The binder covers a face of β-strands and their bordering loops on a DUF3558 domain-containing protein from Saccharothrix. That surface mixes hydrophobic side chains with small polar ones and scattered charges.

The target's sequence is: MLLSTGRSAALLCLPLLWVSACTTAPASPATPSSSSGPAPWVSVTQQAETVRPEELATDRPKRIAADADVCALLTEQEITAATGAPFARTGRPVPGTLCLWQLGDAVDDRGTPIEVLTLTSGLSGGWLGEEQGVVGGYPTRRRVGDGLCILKVGLRRPDAPTDKVVLTVSLGVTDKSSDPCPATQTLTETALSRVPGA

The starting design, an 83-residue minibinder, is: MKSLEEIVEEFMKYLDQGVVVIEVEYEDDDDVDAIIDNLPEALEEALEEYNKENPDQKFTPEVKSRINKEKKTILFEIFALPI

All structures here are computed, and so is every verdict on whether binding improves, worsens or holds steady; nothing is measured. Each trial edits the binder and is compared with the reference, the best design up to that point.

Q: What does Glu77Ser do in the binder's third strand?

A: It is predicted to destabilize the complex severely, so the starting design remains the reference. Glu77 hydrogen-bonds to the target's Ser170. Serine can make hydrogen bonds too, but may be too short to span the gap. The variant's position on the target is uncertain, so this remains an inference.

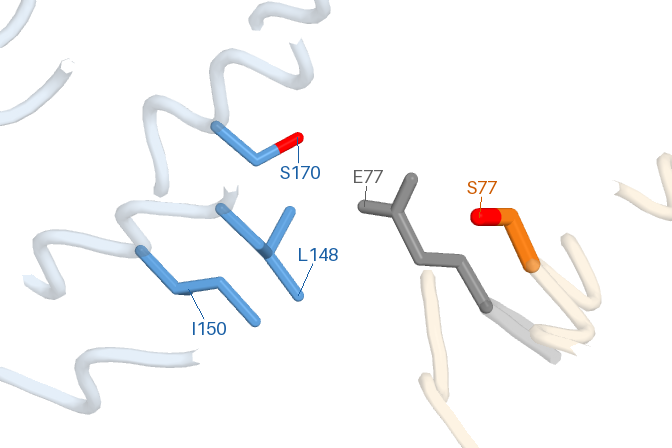
Glu77Ser is shown with the old side chain in gray, the new in orange, and the target's Leu148, Ile150 and Ser170 in blue. Here and below, any dashes link polar atoms that lie close in one sampled model; the text follows the consensus of the predictions, so the two can differ.

Q: How does Lys71Pro fare, in the loop before that strand?

A: Predicted affinity falls, and the edit is dropped. Lys71 forms a salt bridge with the target's Asp146, whereas the uncharged proline finds no lasting partner. The binder's Glu62 also leaves target Leu98. The lost charge is a likely cause, though proline may also constrain the loop.

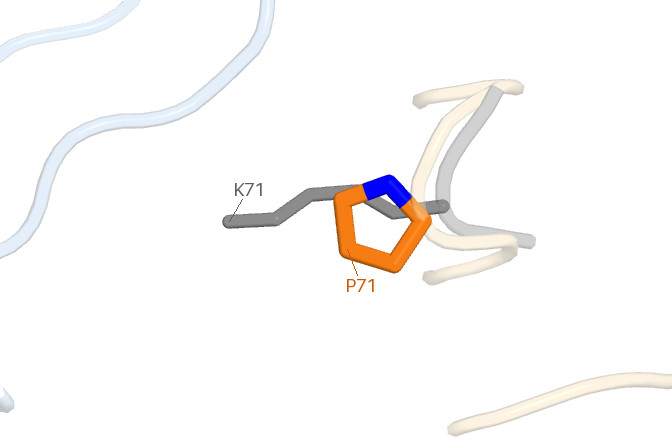
Lys71Pro is shown with the old binder laid onto the new pose and no target residue close enough to draw.

Q: What about Val19Lys, in the first strand?

A: The modelled interaction gets much weaker, and the reference stays. Val19 hydrogen-bonds through its backbone to the target's Lys152. A lysine keeps those backbone atoms but would bring a long, positive side chain near another positive charge. Repulsion or crowding is plausible, but the variant cannot be placed reliably enough to tell.

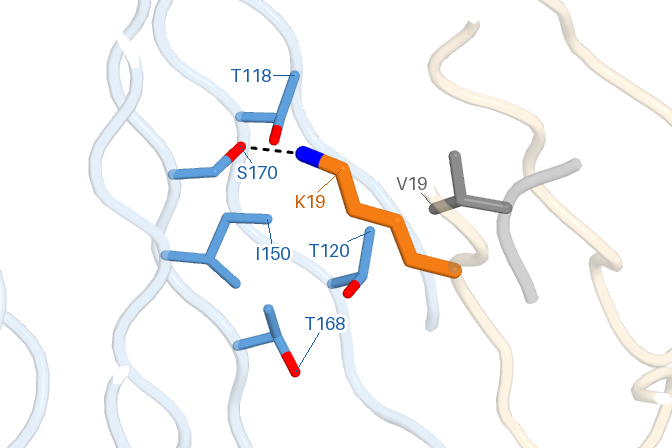
Val19Lys is shown with target residues Thr118, Thr120, Ile150, Thr168 and Ser170.

Q: What follows from Ile36Gln, in the second helix?

A: This edit is predicted to diminish binding and is not kept. Ile36 rests against the target's Arg110, which glutamine only grazes. The binder shifts: its Asp33 loses a salt bridge to that arginine, and its Val21 and Glu62 leave target Arg143 and Leu98. Arginine has a hydrocarbon stem, and isoleucine probably supports it better than a polar amide does.

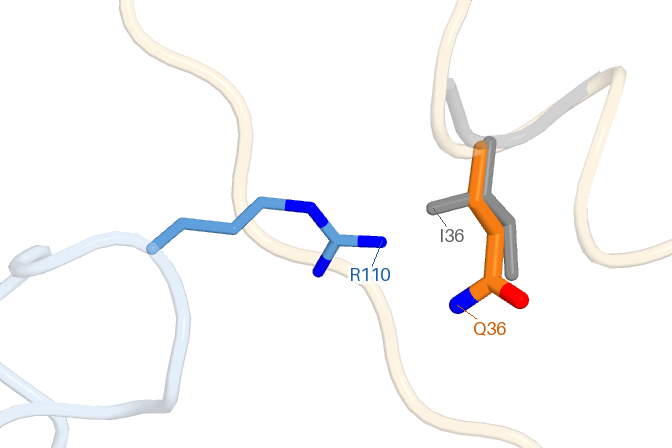
Ile36Gln is shown beside target Arg110, with the old binder laid onto the new pose.

Q: How does the third strand respond to Leu75Phe?

A: The modelled interaction weakens, leaving the reference as it is. Leu75 lies against the target's Leu148. Phenylalanine is also hydrophobic, but its larger, rigid ring may fit poorly there. No dependable binding arrangement emerges to confirm that.

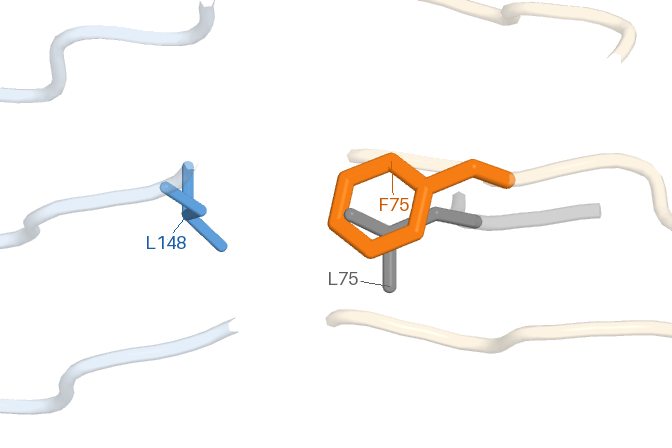
Leu75Phe is shown beside target Leu148.

Q: Back in the second helix, what is the effect of Asp37Asn?

A: It is predicted to destabilize the complex and is set aside. Asp37 makes a salt bridge with the target's Arg110. Asparagine has nearly the same shape without the charge, which suggests that the charge matters, although the variant's placement is in doubt.

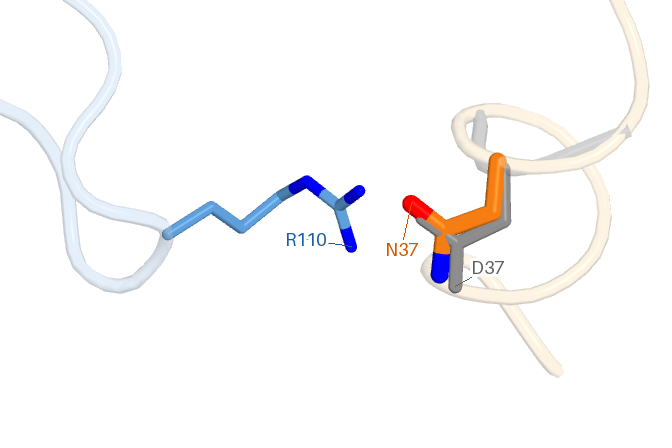
Asp37Asn is shown beside target Arg110, with the variant laid onto the earlier design's pose.

Q: What happens with Gly18Asp, in the loop before the first strand?

A: Predicted affinity rises, and this variant becomes the reference. Gly18 only brushes the target's Gly126. Aspartate comes lightly against target Gly122, Leu123, Lys152, Val166 and Thr168, while the binder's Lys64 gains a hydrogen bond to target Thr118. A negative charge near Lys152 could explain the gain, though the aspartate's contacts are faint in this model.

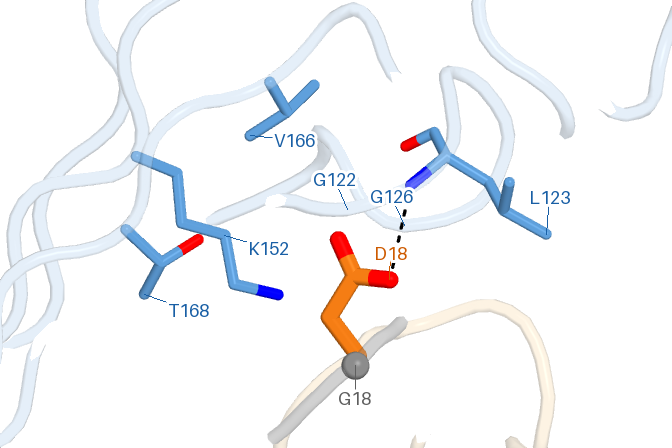
Gly18Asp is shown with target residues Gly122, Leu123, Gly126, Lys152, Val166 and Thr168.

Q: Where does Glu25Pro, in the first strand, lead?

A: It is predicted to diminish binding, so it is discarded. Neither residue touches the target consistently. Elsewhere, the binder's Asp18 settles onto target Thr168, while its Phe59 loses target Leu123. The effect is presumably indirect: proline lacks a backbone amide hydrogen and can distort a strand.

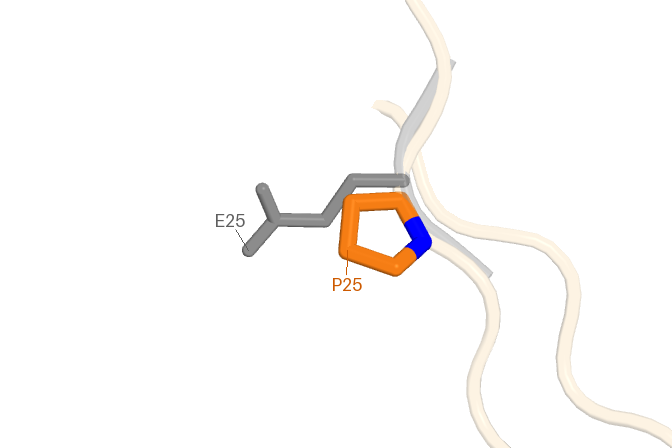
Glu25Pro is shown with no target residue close enough to draw.

Q: What does Gln57Met do in the loop ahead of the second strand?

A: The modelled interaction gets stronger, and the edit joins the reference. Gln57 leans on the target's Leu123. Methionine keeps that contact and extends to target Pro161 and Thr162. A flexible, nonpolar side chain probably suits these hydrocarbon surfaces better than an amide does.

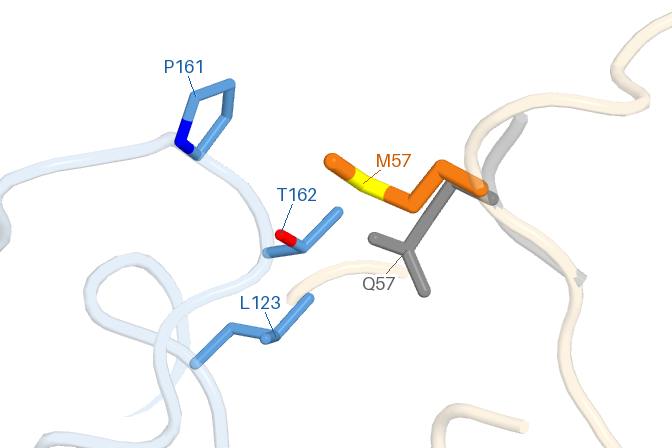
Gln57Met is shown with target residues Leu123, Pro161 and Thr162.

Q: And Pro82Leu, at the end of the third strand?

A: This edit is predicted to stabilize the complex and is carried forward. Pro82 sits against the target's Leu123. Leucine instead meets target Thr162 and Lys164, and its backbone hydrogen-bonds to Lys164. Its longer reach and freer backbone may both help.

Other contacts rearrange too. The binder's Gln17 moves from target Leu128 to Gly125 and Gly126, and its Val21 takes up Leu128. Binder Asp16 loses a backbone hydrogen bond to Gly126, and binder Met57 leaves Leu123.

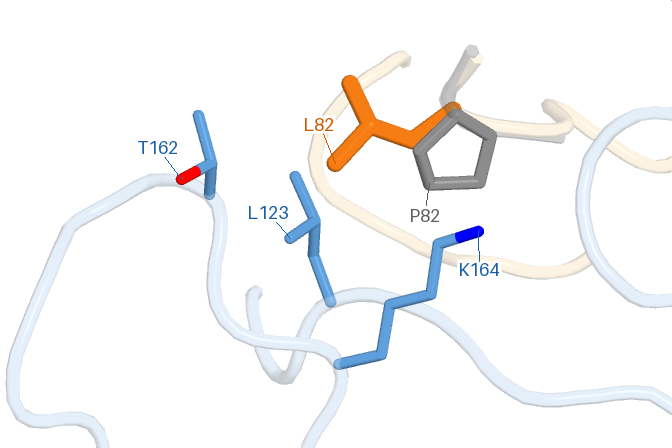
Pro82Leu is shown with target Leu123, Thr162 and Lys164, the old binder laid onto the new pose.

Q: How does Tyr14Ile fare in the first helix?

A: Predicted affinity falls, and tyrosine stays. Tyr14 touches the target's Ala48 and isoleucine touches target Val44, both outside the main site. The binder's Val21 and Glu77 lose target Leu128 and Ile150, while its Gln17 and Arg66 gain target Leu128 and Gly172. These exchanges do not clearly explain the result.

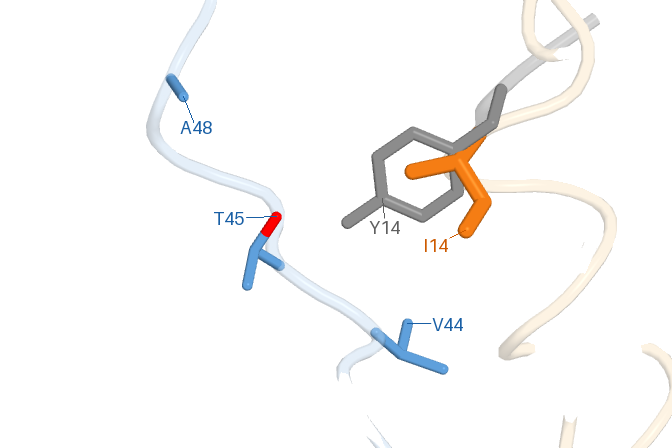
Tyr14Ile is shown with target residues Val44, Thr45 and Ala48.

Q: What comes of Glu77Gln, in the third strand?

A: It is predicted to boost binding and gives a new reference. Like glutamate, glutamine lies against the target's Leu148 and Ile150 and hydrogen-bonds to its Ser170. Taken with the serine result, this suggests that the position needs reach and a polar tip, and that a neutral tip is easier to bury beside hydrophobic residues.

Elsewhere, the binder's Asp18 gains a backbone hydrogen bond with target Leu123, which binder Leu82 now touches too. The binder's Lys64 trades its hydrogen bond to target Thr118 for contact with Leu100.

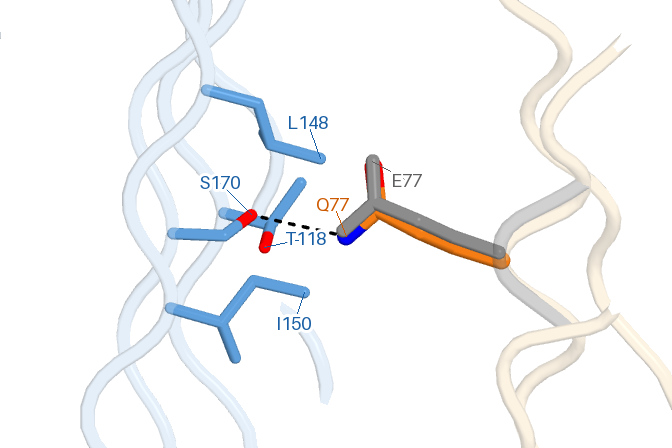
Glu77Gln is shown with target residues Thr118, Leu148, Ile150 and Ser170.

Q: What if Asp18Gly restores the original loop residue?

A: The modelled interaction gets weaker, so aspartate is retained. By now Asp18 forms a salt bridge with the target's Lys152, hydrogen-bonds to Thr168 and the Leu123 backbone, and nestles against Gly122 and Val166. Glycine holds none of these. Among other shifts, the binder's Glu62 loses a salt bridge to target Arg92. The reversal supports the idea that aspartate anchors this loop.

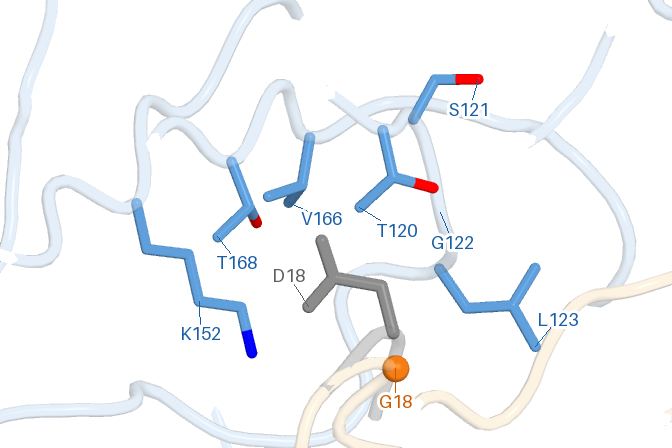
Asp18Gly is shown with target residues including Gly122, Leu123, Lys152, Val166 and Thr168.

Q: What does Phe79His do in the third strand?

A: The edit is predicted to destabilize the complex and is left behind. Phe79 spans the target's Leu98, Thr118 and Thr120, but histidine keeps only Leu98. The binder's Asp18 also loses its bonds to target Leu123 and Lys152, and its Val21 leaves target Leu128. The smaller, more polar ring probably covers this patch less well.

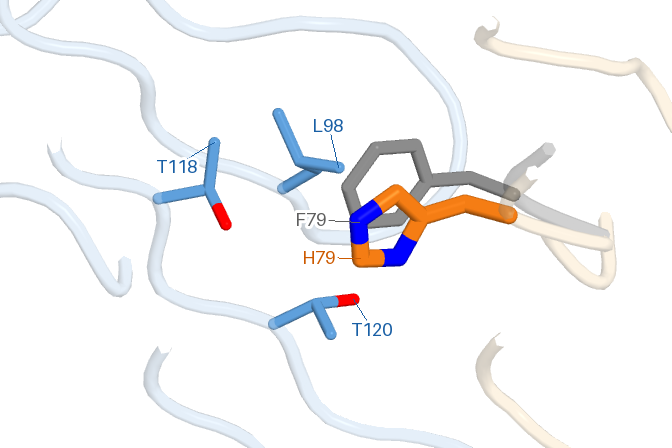
Phe79His is shown with target residues Leu98, Thr118 and Thr120.

Q: How about Val21Leu, in the first strand?

A: Predicted affinity falls, and the reference is unchanged. Val21 contacts the target's Leu128 and Arg143, whereas leucine turns to target Leu148 and Ile150. New contacts appear, including some with target Trp41, but the binder's Asp18 loses target Leu123 and Val166, and its Glu62 loses the salt bridge to target Arg92. The longer side chain may push its surroundings out of alignment.

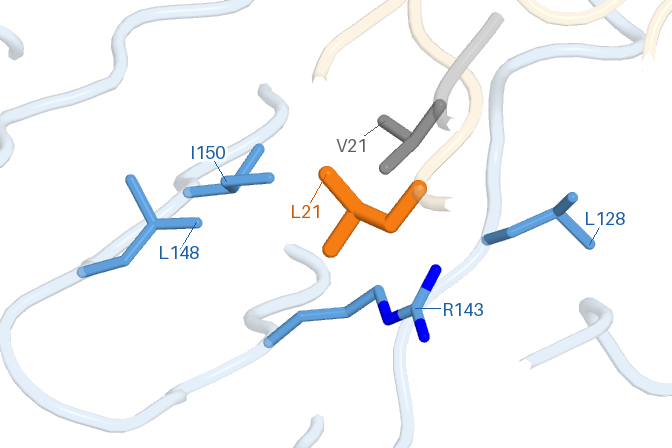
Val21Leu is shown with target residues Leu128, Arg143, Leu148 and Ile150.

The best design overall carries Gly18Asp/Gln57Met/Glu77Gln/Pro82Leu. Its modelled interaction is far stronger than the starting design's, and its interface is predicted with confidence.

Its sequence is: MKSLEEIVEEFMKYLDQDVVVIEVEYEDDDDVDAIIDNLPEALEEALEEYNKENPDMKFTPEVKSRINKEKKTILFQIFALLI

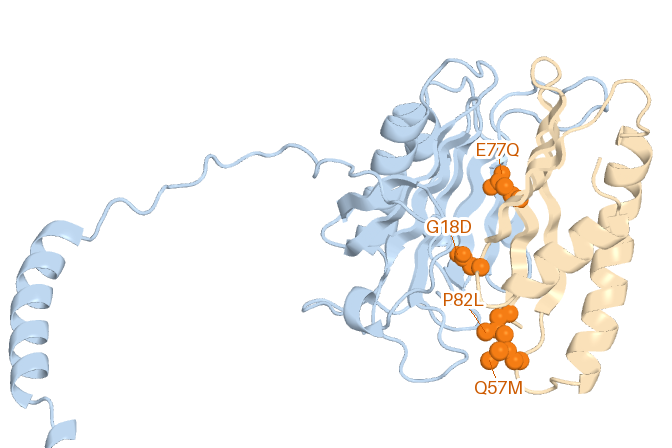
The whole final complex is shown with the target pale blue, the binder pale orange, and side chains that differ from the start as orange spheres.

What, then, does this target want from a binder? Across its strands, the predictions favor closely fitted side chains: phenylalanine at binder position 79 over target Leu98, Thr118 and Thr120, compact valines at 19 and 21, and leucine at 75. At 77 they favor glutamine, long enough to reach target Ser170 yet uncharged beside Leu148 and Ile150.

Around the rim, they favor methionine at binder position 57 and leucine at 82, against the target's Pro161 to Lys164 loop, along with complementary charges. The binder's Asp18 pairs with target Lys152 and its Lys71 with target Asp146, while its Asp33 and Asp37 hold target Arg110 with support from binder Ile36.

The predictions argue against removing the charges at binder positions 18, 37 and 71, putting lysine at 19 or serine at 77, adding bulk at 21 or 75, and making 36 or 79 more polar. They also disfavor isoleucine in place of the binder's Tyr14, and proline at 25, even though that position makes no stable contact with the target.